# A nanobody against the heme-binding helix of cytochrome c

The most distinctive residue of this site is a histidine, part of the CXXCH motif through which c-type cytochromes hold their heme. The target was a cytochrome c from Hyphomicrobiales, and the binder was a 113-residue nanobody. All structures and outcomes here were computed, and none was confirmed by experiment.

Target sequence: MKRTLFVAGLVAFGVTAAIAQSNKVEQRQALMKEMGAQSRTLGGMLRGQAPFDAAQVQAGLKVFAENAQKAGPLFTEDTKGAEKTAALPALWDSKAQFDSILAKFGQDAQAAMASIKDEATMKAELPKVLQNCGTCHQTFRKS

Starting nanobody: DVQLQASGGGSVQAGGSLRLSCVASQNVDDFMDMGWYRQVPGSQRERVALIIFEYIEYAGSVEGRFTISRDNAKNSIYLQMNNLKPEDSAVYYCRAWDNPFYWGQGTQVTVSS

Backbone model:
Amino acid sequence: MKRTLFVAGLVAFGVTAAIAQSNKVEQRQALMKEMGAQSRTLGGMLRGQAPFDAAQVQAGLKVFAENAQKAGPLFTEDTKGAEKTAALPALWDSKAQFDSILAKFGQDAQAAMASIKDEATMKAELPKVLQNCGTCHQTFRKS
Amino acid sequence: DVQLQASGGGSVQAGGSLRLSCVASQNVDDFMDMGWYRQVPGSQRERVALIIFEYIEYAGSVEGRFTISRDNAKNSIYLQMNNLKPEDSAVYYCRAWDNPFYWGQGTQVTVSS
Repeated sequence: MKRTLFVAGLVAFGVTAAIAQSNKVEQRQALMKEMGAQSRTLGGMLRGQAPFDAAQVQAGLKVFAENAQKAGPLFTEDTKGAEKTAALPALWDSKAQFDSILAKFGQDAQAAMASIKDEATMKAELPKVLQNCGTCHQTFRKS
Repeated sequence: DVQLQASGGGSVQAGGSLRLSCVASQNVDDFMDMGWYRQVPGSQRERVALIIFEYIEYAGSVEGRFTISRDNAKNSIYLQMNNLKPEDSAVYYCRAWDNPFYWGQGTQVTVSS
């Protein structure tokens, strides 16, 4: 009985820890995938490949703002060495810089929701939001 | 495979001009952004100019002297560099972003005083 409880406890504890680590990596990858899809939709409007759609711009910016806020806490130290992570170790070496860039991205997205009202304001303001993707990924994401 | 080929570097005296060219293996509008970066030995690459469709941004140190432009028919972006200074000496790279990054090989710019 004691050995069975210890084995079940250790297995459950070890499995829940591994699941929690895997869940954080999967969750932040899902947040990034959603933002990537929105970036492609909004980029298409900027490039004239799709007509301006204010509702889609607002929806995409909302995803940016929300997912930026959700993503930061998922980059915990215990996920630094995770096998499936796309993040470079430099992220944790410079966590304050990473958090600052992510916060700026979310703030820029929120500001753009207020300022973008038509195609002209989209062309003026949306690129400022989108350039945050490259800025962060250049330093902190595996190629 | 995306390929970027930068050219047009060289040696000039301070106050001179150079024009860099970057030819992509596909339409340059297919990327989310493109830009010019430069690197001196021992430093990180720094962004010099960014172009996102009609939106253009420059590093403060080159604004008013450098001009980025795009020619979709030639799958190219350019960097016109005027009134060059010794501190502009670096290896210049073109970059395209469409997750992932694509980098061209560098082209050396040397500005003598």

Numbering runs sequentially along each chain, without an antibody scheme. Mutations always refer to the binder, and each step was made on the running best.

## 1. F53K + D98I + F101H

Adding F53K + D98I + F101H was predicted to make binding far weaker. In the starting design, F53 in CDR2 lay against target L46 and R47, F101 in CDR3 covered target G134, H137 and Q138, and D98 had no stable partner. The variant could not be placed reliably. Making both phenyl rings more polar may have hurt, but the mutations could not be judged separately.

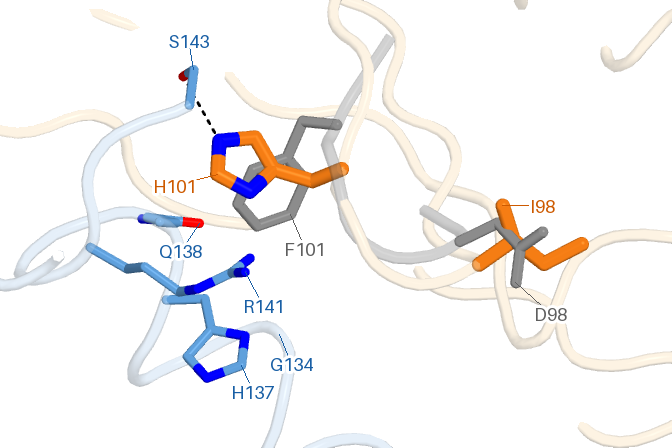
F101H and D98I near target G134, H137, Q138 and R141, with old side chains gray, new ones orange and target residues blue. Each close-up shows one of several predicted models, with close polar atoms joined by dashes; the description keeps to bonds found in a majority of the models.

## 2. F53Y + W97Y

With F53Y + W97Y, the modelled complex seemed more tightly bound. Y53 kept the packing against target L46 and R47. In CDR3, W97 had rested on target C133, G134 and H137; Y97 still covered C133 and G134 but hydrogen-bonded to the histidine. Elsewhere, binder M32 reached target C133, Y37 bonded to Q138, and I52 met Q131.

Tyrosine offers a flat ring with a polar tip, which plausibly suited this mixed surface. The pair became part of the running best, with the credit undivided.

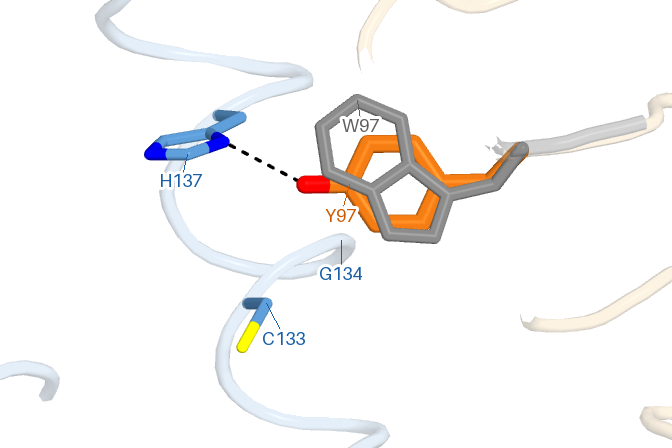
W97Y beside target C133, G134 and H137.

## 3. Y53V + E57M

The Y53V + E57M variant was expected to bind much more weakly than the running best, and it had no trustworthy pose. Valine is probably too short to replace Y53 across target L46 and R47. Methionine also removed the charge of E57, a CDR2 residue that by now only grazed target Q131. Either could have been responsible.

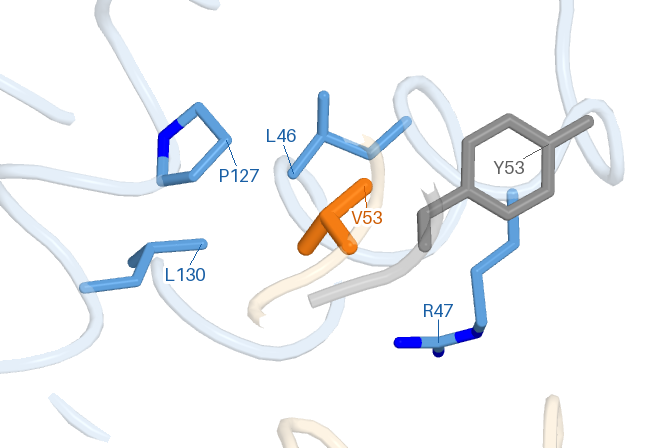
Y53V, overlaid on the earlier design's pose, with target L46, R47, P127 and L130.

## 4. M32F + Y53N + R95F

In the M32F + Y53N + R95F variant, the predicted interaction was weakened. M32 in CDR1 had touched target C133, Y53 had covered L46 and R47, and R95 in CDR3 had hydrogen-bonded to Q138. None of the replacements held a steady contact.

The framework adjusted: binder Y37 traded its bond to target Q138 for packing, W103 joined it there, and binder R47 bonded to target T135. These gains apparently fell short of the losses.

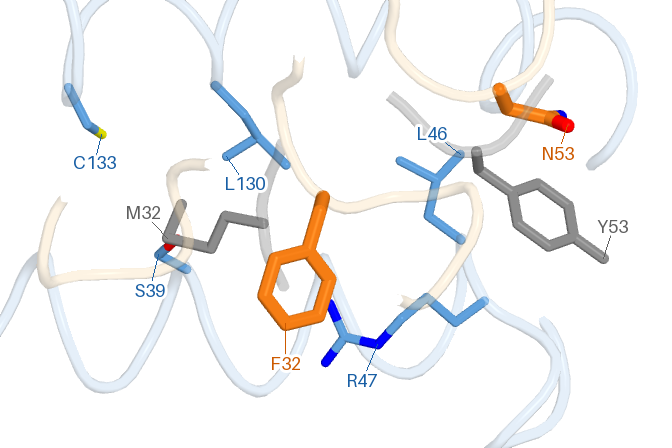
Y53N and M32F with target S39, L46, R47, L130 and C133.

## 5. D29L + Y97F + N99S

The prediction was that D29L + Y97F + N99S left affinity far lower, with no dependable pose. All the original residues had made hydrogen bonds: D29 in CDR1 through its backbone to target R47, Y97 to H137, and N99 in CDR3 to R141. Losing the Y97 hydroxyl is a tempting explanation, but it was not tested alone.

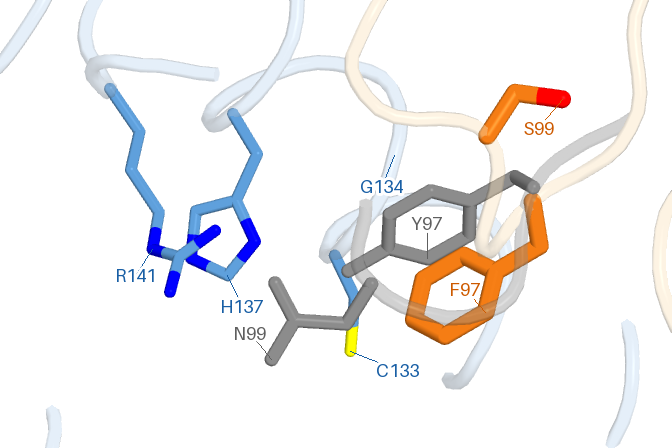
Y97F and N99S, overlaid on the earlier pose, with target C133, G134, H137 and R141.

## 6. F101S

Introducing F101S was computed to weaken binding greatly, leaving the docking uncertain. Here a single mutation was responsible. Glycine has no side chain, so target G134 leaves a flat patch of helix where the F101 ring could lie beside H137 and Q138. Serine was presumably too small to cover it.

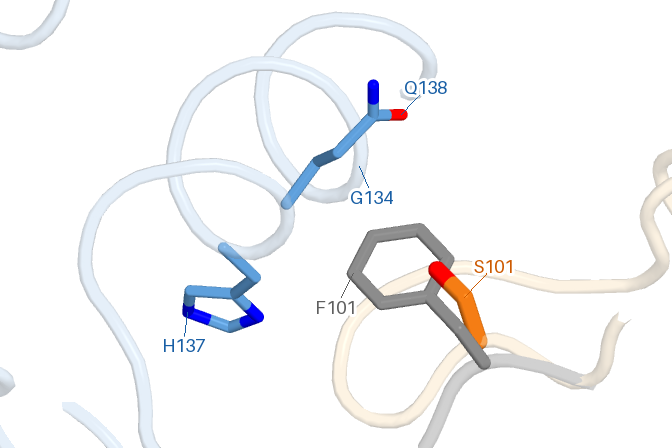
F101S, overlaid on the earlier pose, with target G134, H137 and Q138.

## 7. D29W + M32Q + N99G

With D29W + M32Q + N99G, the complex was predicted to be more tightly bound. Where D29 had offered a backbone hydrogen bond, W29 lay against target R47 and bonded to that residue's backbone. Q32 exchanged methionine's contact with target C133 for a hydrogen bond to the L130 backbone. G99 used its own backbone to hold target R141, as N99 had held it before, and binder W103 settled against target Q138.

An indole stacks well on arginine, and a glutamine amide can pair with exposed backbone, so several changes may have helped. All three were carried forward.

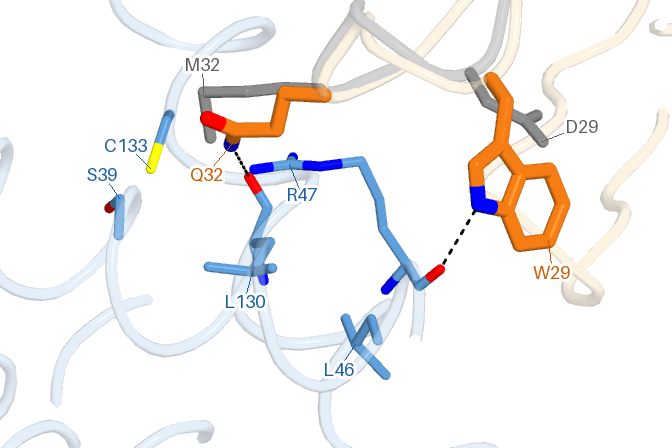
M32Q and D29W with target S39, L46, R47, L130 and C133.

## 8. Y53N

The Y53N variant was predicted to bind far more weakly than the running best. Y53 now hydrogen-bonded to target R47 as well as resting on it and L46. Asparagine can form hydrogen bonds but lacks the ring's reach and surface, which probably mattered. No reliable pose emerged, although the same mutation had retained one in the different setting of step 4.

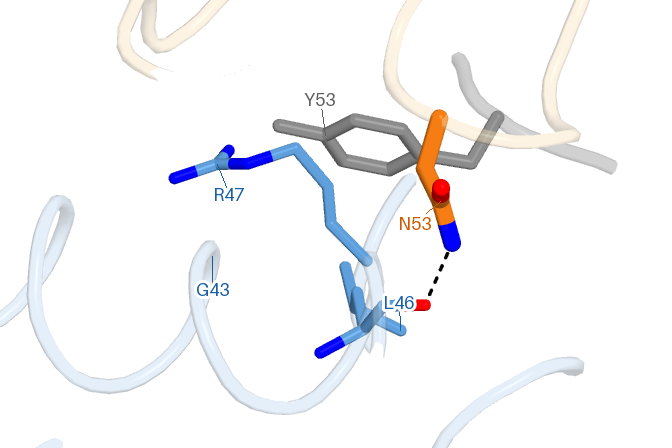
Y53N with target G43, L46 and R47.

## 9. R95K + F101W

In the R95K + F101W variant, the computed interaction was greatly weakened and the placement doubtful. Both mutations look conservative. Yet lysine may not reproduce the bond from R95 to target Q138, and tryptophan may crowd the space that F101 filled over G134 and H137. Their effects could not be separated.

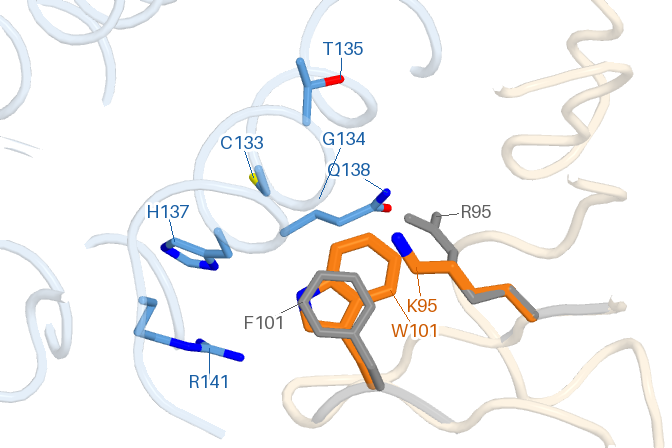
F101W and R95K, overlaid on the earlier pose, with target C133, G134, T135, H137, Q138 and R141.

## 10. E57Q

E57Q appeared to leave predicted affinity about where it was. Glutamine brushed target Q131 just as glutamate had, suggesting that the negative charge was dispensable when shape and polarity were kept. The running best retained E57.

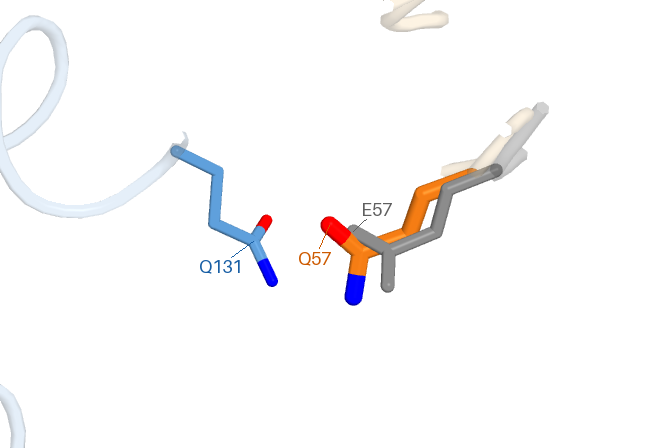
E57Q beside target Q131.

## 11. Y55E + G99T + P100Y

Adding Y55E + G99T + P100Y was expected to make binding much weaker, and no credible pose was found. Y55 in CDR2 had leaned on target P127 and K128, a surface that glutamate would cover poorly despite the lysine's charge. In CDR3, G99 had bonded to target R141 while P100 skimmed it. Replacing a glycine and a proline together could also have reshaped that loop.

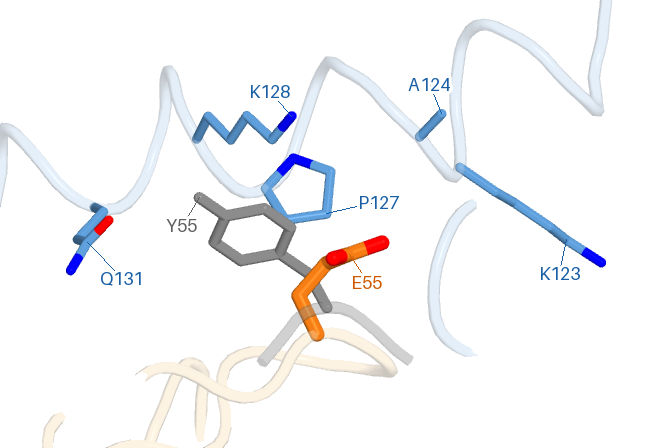
Y55E with target K123, A124, P127, K128 and Q131.

## 12. E54D

With E54D, the modelled complex seemed about as tightly bound. E54 in CDR2 had formed a salt bridge with target K123 in the starting design, but that contact had since become marginal. The shorter aspartate had no lasting partner, evidently at little cost. E54 stayed.

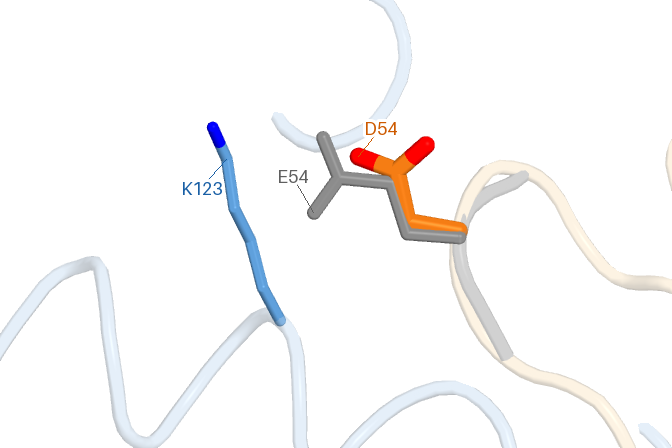
E54D beside target K123.

## 13. D30Q + G99D + F101Y

The D30Q + G99D + F101Y variant was predicted to bind far more weakly than the running best, without a convincing pose. D30 in CDR1 had only skirted target R47 and Q49. Aspartate at 99 might seem a natural partner for target R141, but G99 had bonded through its backbone, possibly in a conformation that favors glycine. The hydroxyl added to F101, over target G134, H137 and Q138, was another suspect.

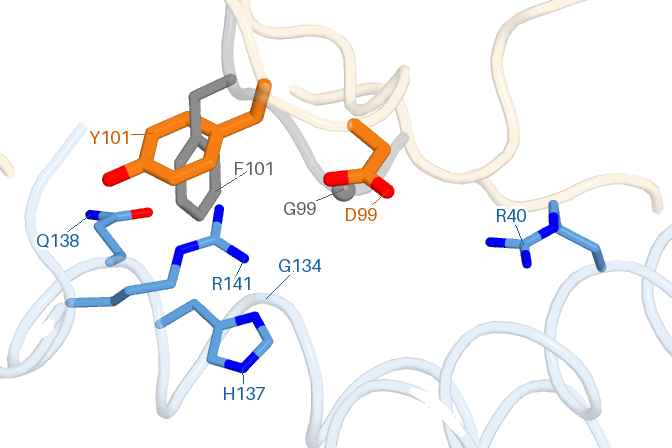
F101Y and G99D, overlaid on the earlier pose, with target R40, G134, H137, Q138 and R141.

## 14. Y97M + P100Q + F101M

In the Y97M + P100Q + F101M variant, the predicted interaction was weakened. M97 still covered target C133 and G134 but lost the hydrogen bond to H137. M101 kept target H137 and Q138 but left G134, while Q100, like proline, hardly reached R141.

Binder Y53 gained contact with target G43, but the Q32 bond to L130 and the W103 packing on Q138 disappeared. Flexible methionines seemed to be only partial substitutes for the rings.

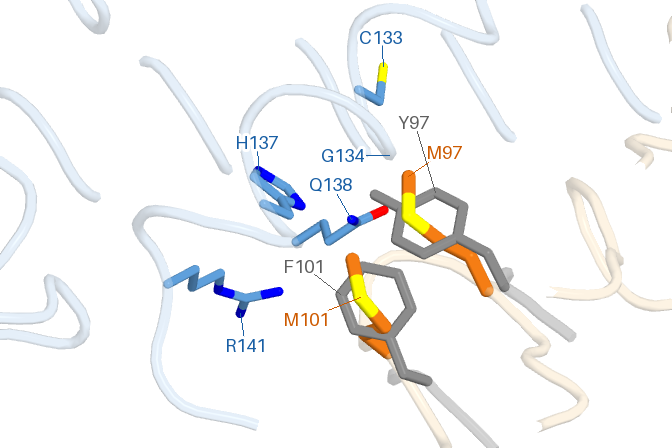
F101M and Y97M with target C133, G134, H137, Q138 and R141.

## 15. Y53A + F101D

By prediction, Y53A + F101D left affinity far lower and the binding arrangement unresolved. Alanine removed the ring from target L46 and R47, and aspartate put a charge where F101 had covered G134, H137 and Q138. The result agreed with the single mutations of steps 6 and 8.

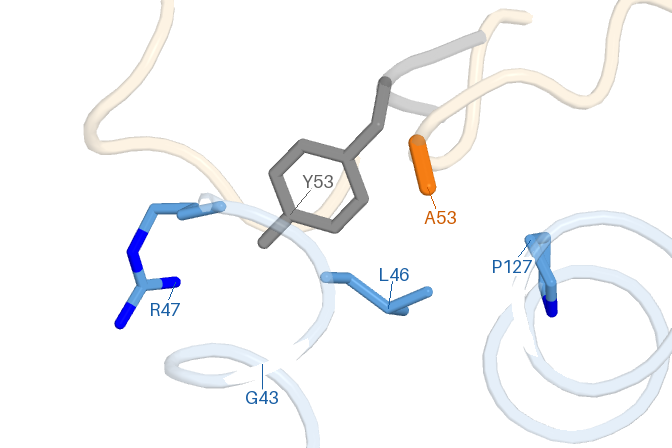
Y53A, overlaid on the earlier pose, with target G43, L46, R47 and P127.

## 16. I52V

Making I52V was predicted to tighten binding. I52 in CDR2 had touched target P127 and Q131; valine, one carbon smaller, kept only P127. Binder R47 gained a hydrogen bond to target T135. The trim may have let the surfaces settle together, although that bond also appeared in step 4, so the contacts did not fully explain the gain. V52 joined the running best.

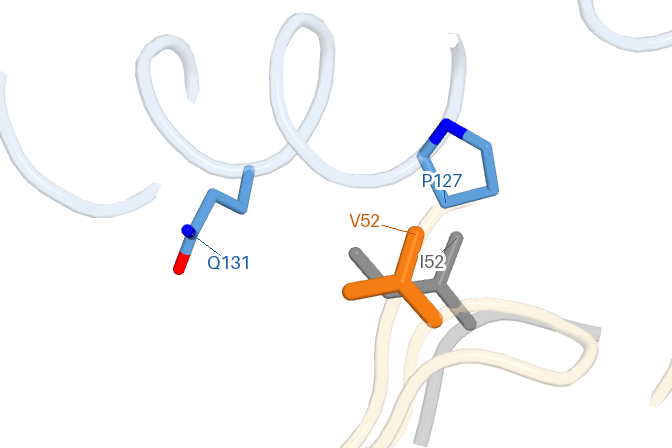
I52V with target P127 and Q131.

## 17. E57M

With E57M, the computed complex seemed far more loosely bound, with no secure pose. E57 had made only glancing contact with target Q131, so the contacts did not account for an effect this large. Since glutamine had been tolerated, the position may need polarity more than charge. This mutation could also have contributed to the result of step 3.

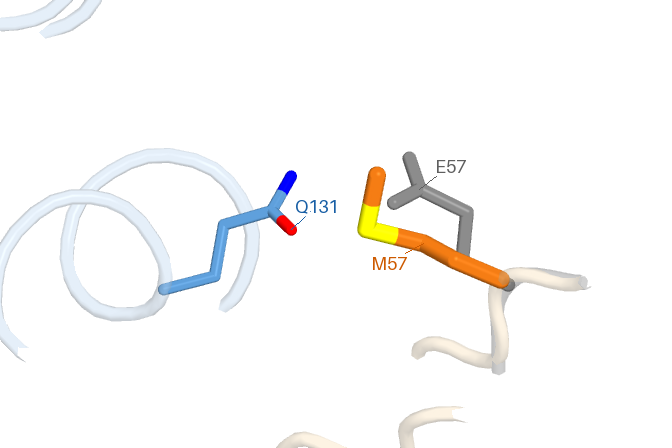
E57M, overlaid on the earlier pose, beside target Q131.

## The final design

The best design came from step 16 and carried D29W + M32Q + I52V + F53Y + W97Y + N99G. It was predicted to bind far better than the start, with a confidently modelled interface.

Final nanobody: DVQLQASGGGSVQAGGSLRLSCVASQNVWDFQDMGWYRQVPGSQRERVALIVYEYIEYAGSVEGRFTISRDNAKNSIYLQMNNLKPEDSAVYYCRAYDGPFYWGQGTQVTVSS

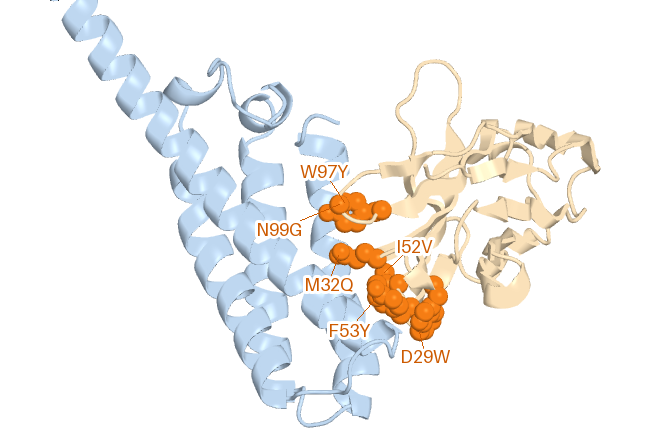
The whole final complex, with the target pale blue, the binder pale orange and side chains that differ from the start as orange spheres.

## What this target wants

The predictions favored aromatic rings on two patches. Around target G134 and H137, they favored phenylalanine at binder position 101 and tyrosine at 97, which also bonded to the histidine. Around target L46 and R47, they favored tyrosine at 53 and tryptophan at 29. The evidence was most direct for 53 and 101, where single mutations were tested.

Supporting contacts came from a compact valine at binder 52 and Y55 on target P127, and from binder L50 on target Q131. Hydrogen bonds linked binder D30 to target Q49, Q32 to the L130 backbone, R47 to T135, Y37 and R95 to Q138, and the G99 backbone to R141.

The predictions argued against small polar residues at 53 or 101, and against methionine at 57, where glutamate or glutamine served equally well. Even aromatic substitutes at 101 deserve caution, though they were tried only alongside other mutations.